# Design review: a helical minibinder against a bacterial DUF4180 domain-containing protein

The starting design is a 72-residue minibinder that lays its second and third helices against a mostly helical face of its target, a bacterial DUF4180 domain-containing protein.

Target sequence: MADVMEERAGVHVLVCDADGPEVSTVQDALDLIGASYGGELVALPVSRLDARFFKLSSGFAGDVMQKFVNYHVKLAIIGDISEHLESSSALRALVRESNRAKHVWFLPDLPALDARLSA

Starting design: QEEEEEELIKELKKELLEIFKEQTKGVKDEDEIVVLGIKIKRDFQRKNPDKISEDILFSIFREVLFEFLRSQ

Predicted starting complex, target first:
């Protein structure tokens, strides 16, 4: 029903509700960063993201990711993105590289996030 | 220390953008551009393992890539 601050694996995470408002502008991303005040990571369901996020040439993913980096808030995008990955080899490569880094992750579910945070 | 790291980041961003532009000259396919960009990042990392942290290098790469994609 609402986005909730939770402690997961020792990390304070804003767990965003799948039925919450769409993140379709950079200001929407900034609002989530602000709502995560006191926390370290935002777990955002794929259903909350404007589909432009997965069209790399739109620039939306770059803009959103850069805001999270600039404000020192990690981002975990939670959900099934297999359809996007099937249609774009560029996206597959970028997601693989992003998951090797430490700031923005694409994970299937919250247990996968917990496992990543525990590592 | 911070001024030196900031200048290094500026130089690396400029260097990566120049390499990116050169290696993507004439390339219009978004998928190919992204794959080339990842290869450029990995090659740079391999040749310069102690020059900058992997996280900072990935952040520079991401910024350069998306700036380039928007300019297409």
């Amino acid at each position: 029903m609402a986005d909730v601050m939770e402690e997961r694996a020792g990390v304070h995470v804003l767990v965003c509700d799948a039925d919450g408002p769409e993140v379709s502008t950079v200001q929407d991303a900034l609002d989530l960063i602000g709502a995560s005040y006191g926390g370290e990571l935002v777990a955002l369901p794929v259903s909350r993201l404007d589909a432009r996020f997965f069209k790399l040439s739109s620039g939306f993913a770059g803009d959103v990711m850069q805001k999270f980096v600039n404000y020192h808030v990690k981002l975990a995008i939670i959900g099934d993105i297999s359809e996007h990955l099937e249609s774009s080899s560029a996206l597959r490569a970028l997601v693989r590289e992003s998951n090797r880094a430490k700031h923005v992750w694409f994970l299937p579910d919250l247990p996968a996030l917990d496992a990543r945070l525990s590592a | 220390q911070e001024e030196e790291e900031e200048e290094l980041i500026k130089e690396l961003k400029k260097e990566l953008l120049e390499i990116f532009k050169e290696q993507t000259k004439g390339v219009k396919d978004e998928d190919e551009i992204v794959v080339l960009g990842i290869k450029i990042k990995r090659d740079f990392q391999r040749k310069n393992p102690d020059k900058i942290s992997e996280d900072i290098l990935f952040s520079i790469f991401r910024e350069v890539l998306f700036e380039f994609l928007r300019s297409q």

On binder helix 2, E30 and D31 hydrogen-bond to target S57 and S89, V34 and I38 lie along target A90, A93 and E97, and K41 and R42 form salt bridges with that same E97. On helix 3, F58 and F66 flank target L94, R62 rests on target M65, and R70 pairs with target D63.

All structures and outcomes here are computed, and none comes from an assay. Each variant is built on and compared with the reference, meaning the best design so far. Mutations always refer to the binder.

## E30K+F66V

For the E30K+F66V variant, the predicted strength of binding shrinks sharply. In the reference, E30 hydrogen-bonds to the backbone of target S57, and F66 fills a hollow lined by target L56, A61, G62 and L94. The variant cannot be placed reliably, so its contacts are unknown. Either the charge reversal or the loss of the ring could be responsible, and neither is kept.

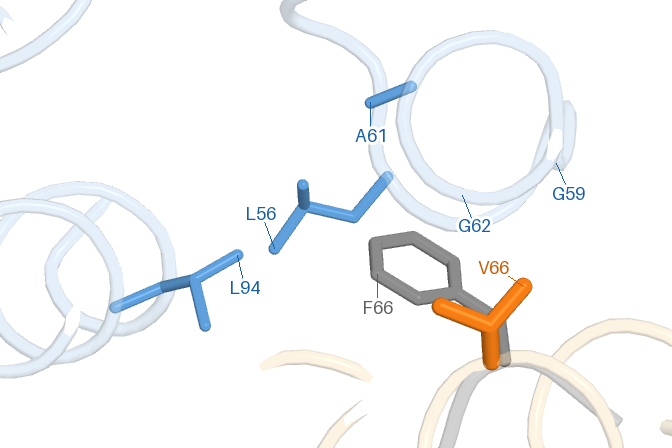
F66V laid onto the earlier design's pose, with the old side chain gray, the new one orange, and target L56, G59, A61, G62 and L94 blue. Here and below, any dashes link polar atoms that lie close in one sampled model; the text goes by what most predictions agree on, which may be fewer bonds.

## D31H+L69H

Looking at D31H+L69H, the computed binding verdict is unfavorable. Beforehand, D31 hydrogen-bonds to target S89 and touches A90, while L69 leans on target L56. The variant's binding position is uncertain. A polar histidine may be a poor partner for the target's leucine, but the two mutations cannot be judged apart, and both are dropped.

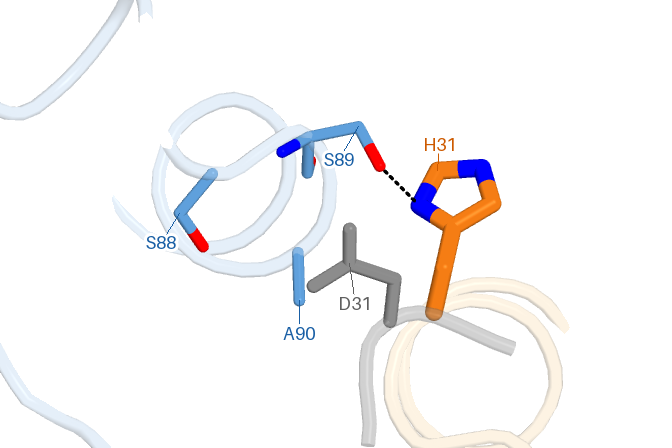
D31H beside target S88, S89 and A90.

## F58W+F66I

With F58W+F66I, modelled binding comes out much weaker than for the reference. Two interface rings change at once: F58, which lies against target L94, E97, S98 and A101, becomes larger, and F66 gives way to a smaller, branched side chain. No dependable arrangement emerges to show which matters. The reference stands.

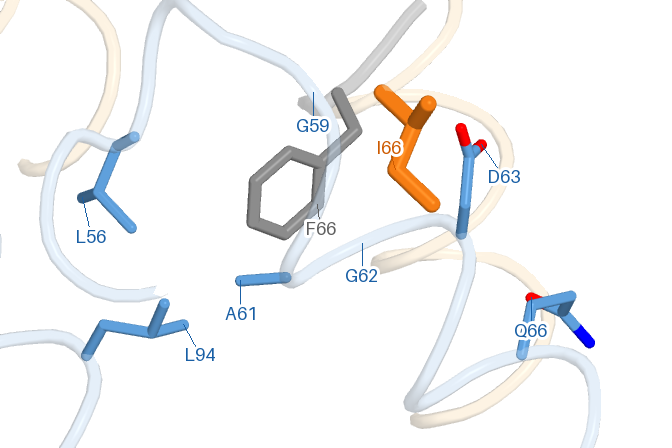
F66I among target L56, A61, G62 and L94.

## F66M

F66M comes next; relative to the reference, predicted binding deteriorates. Methionine is hydrophobic but flexible, and the variant finds no convincing placement. The hollow between target L56 and L94 probably prefers a broad, rigid ring that can lie close to the small A61 and G62, a reading that also fits the valine and isoleucine variants. Binder F66 stays.

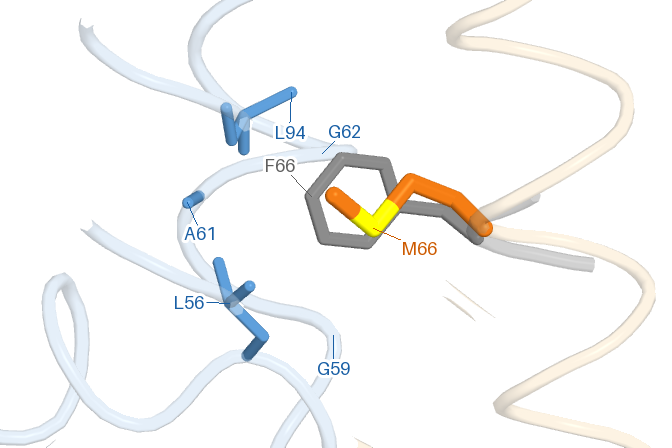
F66M with target L56, G59, A61, G62 and L94.

## R70F

For the R70F variant, the expected strength of binding falls steeply. Arginine supplies a hydrogen bond to the backbone of target G59 and a salt bridge to target D63, and a phenyl ring can make neither. The new contacts are unresolved, but losing this polar anchor is the likely cause. R70 is retained.

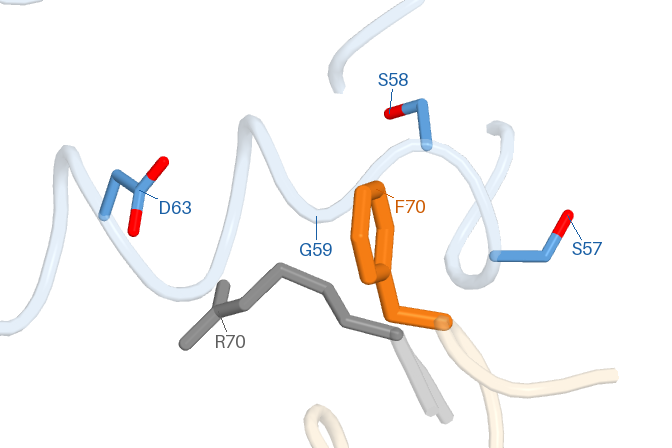
R70F near target S57, S58, G59 and D63.

## E30D+K41I

Looking at E30D+K41I, the predicted binding verdict is strongly unfavorable. Aspartate shortens the reach toward target S57, and isoleucine removes a charge that pairs with target E97. Without a trustworthy model of the complex, the loss cannot be assigned to either mutation. Both are discarded.

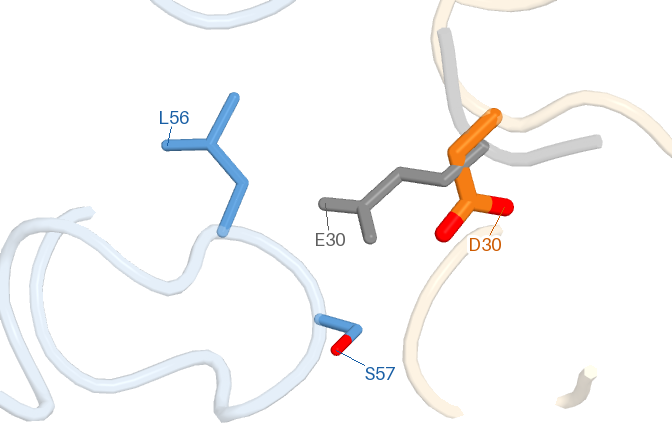
E30D next to target L56 and S57.

## K41H

With K41H, computed binding comes out about equal to the reference. Lysine bridges to target E97 but also sits near the like charge of target R100, whereas histidine only grazes E97. The bridge appears dispensable, perhaps because its loss also eases repulsion, or because binder R42 pairs with E97 too. The starting design remains the reference.

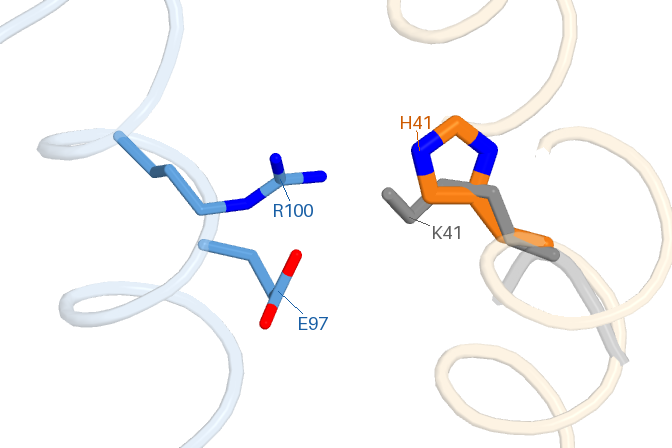
K41H with target E97 and R100.

## F58W

F58W now appears alone; relative to the reference, predicted binding improves. Tryptophan keeps the contacts with target E97, S98 and A101 and gives up L94. Nearby, binder D55 gains a salt bridge to target K102, although binder E54 comes near the like charge of target E97.

The larger ring may seat this end of helix 3 more snugly. The result also points to F66I as the liability in F58W+F66I. F58W is carried forward in the new reference.

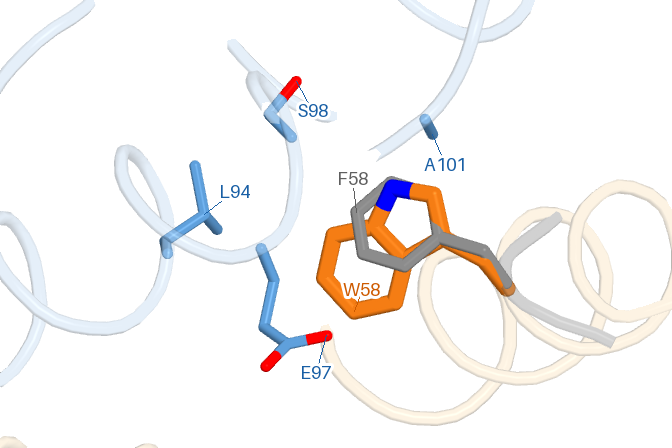
F58W against target L94, E97, S98 and A101.

## D31G+I40V

For the D31G+I40V variant, the modelled strength of binding persists. In the current reference, D31 hydrogen-bonds to target S88 and S89, while glycine merely brushes S89 and A90. Binder position 40 has no consistent target contact with either side chain. Binder E30 shifts its packing from target S57 to A90, and binder E54 loses a salt bridge to target R100. The aspartate's hydrogen bonds seem to add little, but the pair is not adopted.

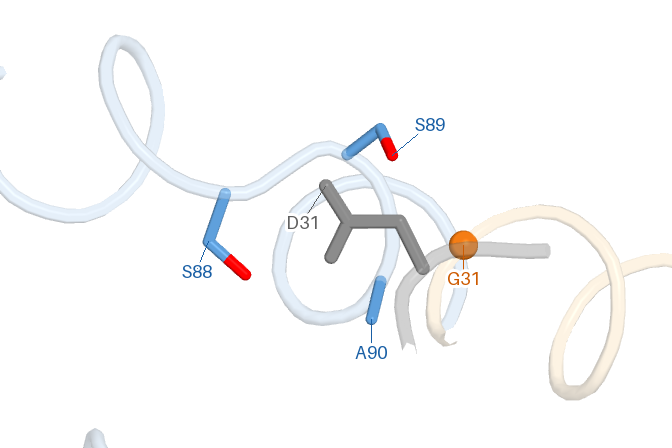
D31G beside target S88, S89 and A90.

## D31G+R62I

Looking at D31G+R62I, the computed binding verdict is strongly favorable. Arginine rests only on target M65, while isoleucine fits against both G62 and M65. Glycine again gives up the hydrogen bonds to the target's serines, and binder V34 extends its contacts to target A93 and L94.

A compact hydrophobic side chain plausibly suits this nonpolar patch better than a long, charged one. Since D31G brings no gain alongside I40V, R62I is the likelier driver, though it is never tested alone and the two may cooperate. Both join F58W in the reference.

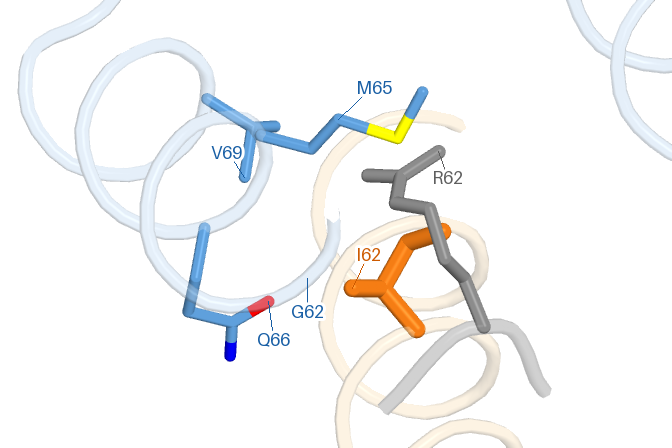
R62I facing target G62, M65, Q66 and V69.

## F66W

With F66W, predicted binding comes out about level with the reference. Tryptophan keeps the phenylalanine's partners, reaches target G59 and M65, and hydrogen-bonds to the backbone of target L56. Binder I62 picks up target Q66, while binder E30 loses its hydrogen bond to target S57. The hollow evidently accepts a larger ring without rewarding it, so F66 remains.

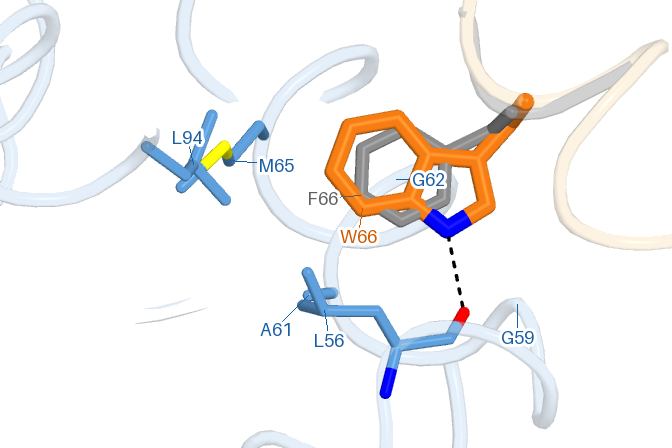
F66W among target L56, G59, A61, G62, M65 and L94.

## E7A+F66W

Next is E7A+F66W; relative to the reference, expected binding is essentially unchanged. Position 7, on binder helix 1, has no lasting contact with the target before or after. W66 makes the same contacts as it does alone, and here binder E30 keeps its hydrogen bond, so losing that bond is unlikely to be what hides a gain from tryptophan. Neither mutation is kept.

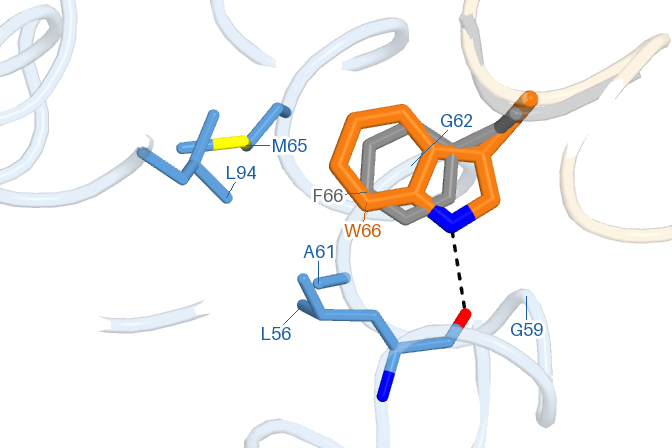
F66W in the E7A+F66W variant, with target L56, G62, M65 and L94.

## E2R+F66W

For the E2R+F66W variant, the computed strength of binding holds steady. The charge reversal falls on helix 1, where neither residue engages the target, and W66 sits as before. Binder E54 trades its salt bridge with target K102 for a hydrogen bond to target H103, while binder D55 goes from hydrogen-bonding with H103 to resting against it. These polar contacts appear interchangeable. The reference is unchanged.

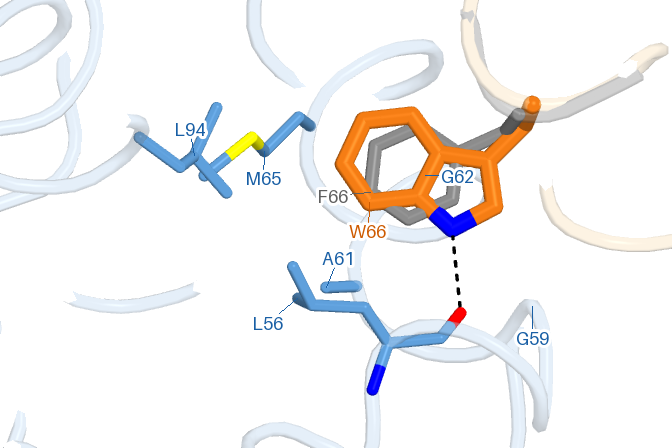
F66W in the E2R+F66W variant, with target L56, G62, M65 and L94.

## E54P+F66W

Looking at E54P+F66W, the modelled binding verdict is unfavorable. W66 repeats its contacts and is neutral alone, which implicates E54P. Glutamate touches target K102 and forms a salt bridge with it, whereas proline makes no stable contact. E2R+F66W loses that bridge at no cost, so the trouble may be the lack of a substitute contact, or proline's constraint on the backbone of helix 3. The variant is set aside.

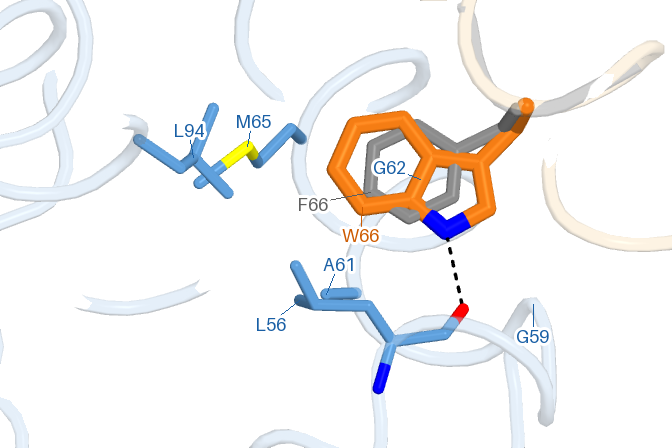
F66W in the E54P+F66W variant, with target L56, G62, M65 and L94.

## I62T+F66Y

With I62T+F66Y, predicted binding comes out far weaker than for the reference. Tyrosine keeps the ring's contacts and adds target G59, but the smaller, polar threonine loses hold of target G62 and M65. Binder V34 also leaves target A93, and binder S59 loses a backbone hydrogen bond to target Q66. The contacts cast suspicion on I62T, although a cost from tyrosine's hydroxyl cannot be excluded. Neither goes forward.

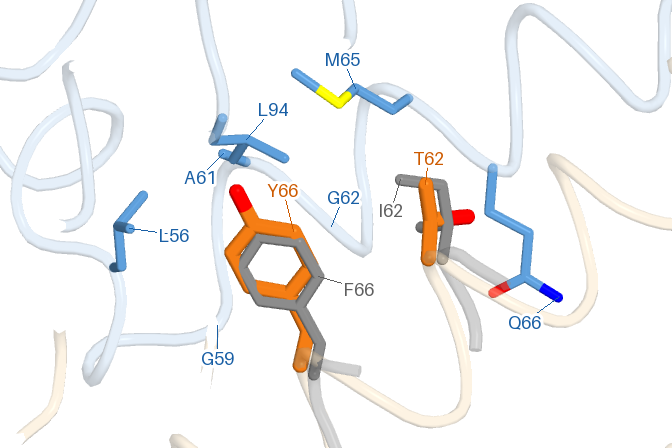
I62T and F66Y with target L56, G62, M65, Q66 and L94.

## V34I+I62L

Turning to V34I+I62L, expected binding deteriorates severely relative to the reference. I34 touches the same target A90, A93 and L94 as valine does, while L62 keeps target M65 but exchanges G62 for Q66. Binder E30 loses its hydrogen bond to target S57, and binder W58 leaves target A101 and meets E97. Extra bulk at 34 or altered branching at 62 may shift the seating of both helices, but these modest contact changes do not fully explain so large a loss. The reference stands.

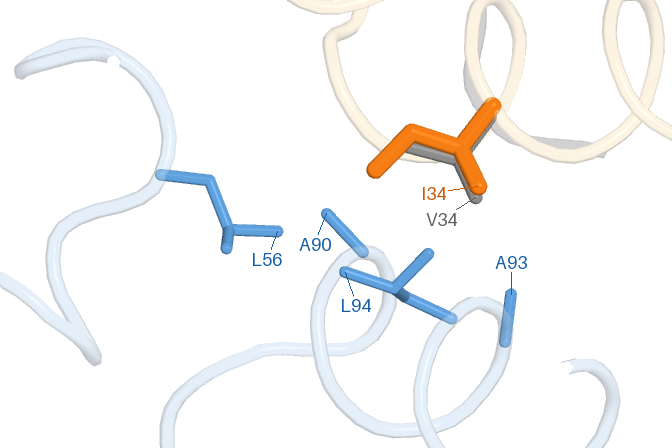
V34I with target L56, A90, A93 and L94.

## D31G+F58W+R62I

The best design overall carries D31G+F58W+R62I. It has a confidently modelled interface and is predicted to bind far better than the starting design.

Final design: QEEEEEELIKELKKELLEIFKEQTKGVKDEGEIVVLGIKIKRDFQRKNPDKISEDILWSIFIEVLFEFLRSQ

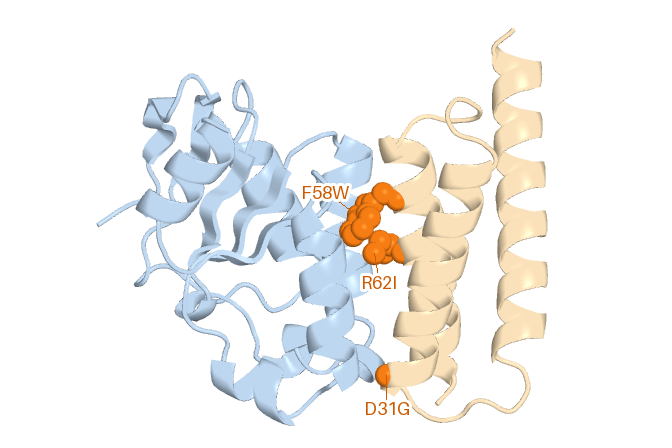
The whole final complex, with the target pale blue, the binder pale orange, and side chains that differ from the start as orange spheres.

## What this target wants from a binder

The predictions favor a hydrophobic ridge on binder helix 3: tryptophan at 58 against target V69, S98, A101 and H103, isoleucine at 62 against target G62 and M65, and an aromatic ring at 66 between target L56 and L94, where phenylalanine and tryptophan do about equally well. Binder V34, I38 and L69 extend this surface.

Around it, the predictions favor arginine at binder 70 to engage target G59 and D63. In the best design, binder K41 and R42 also pair with target E97, binder E54 and D55 pair with target K102, and binder S59 hydrogen-bonds to target Q66 and N70. Glycine at binder 31 and histidine at 41 are tolerated, and the helix 1 mutations tried make little difference.

The clearest things to avoid in the binder are a non-aromatic residue at 66, phenylalanine at 70 and proline at 54. Mutations at 30 and 69, extra bulk at 34, and threonine or leucine at 62 also call for caution, though each is predicted to weaken binding only as part of a pair, and none has been tested alone.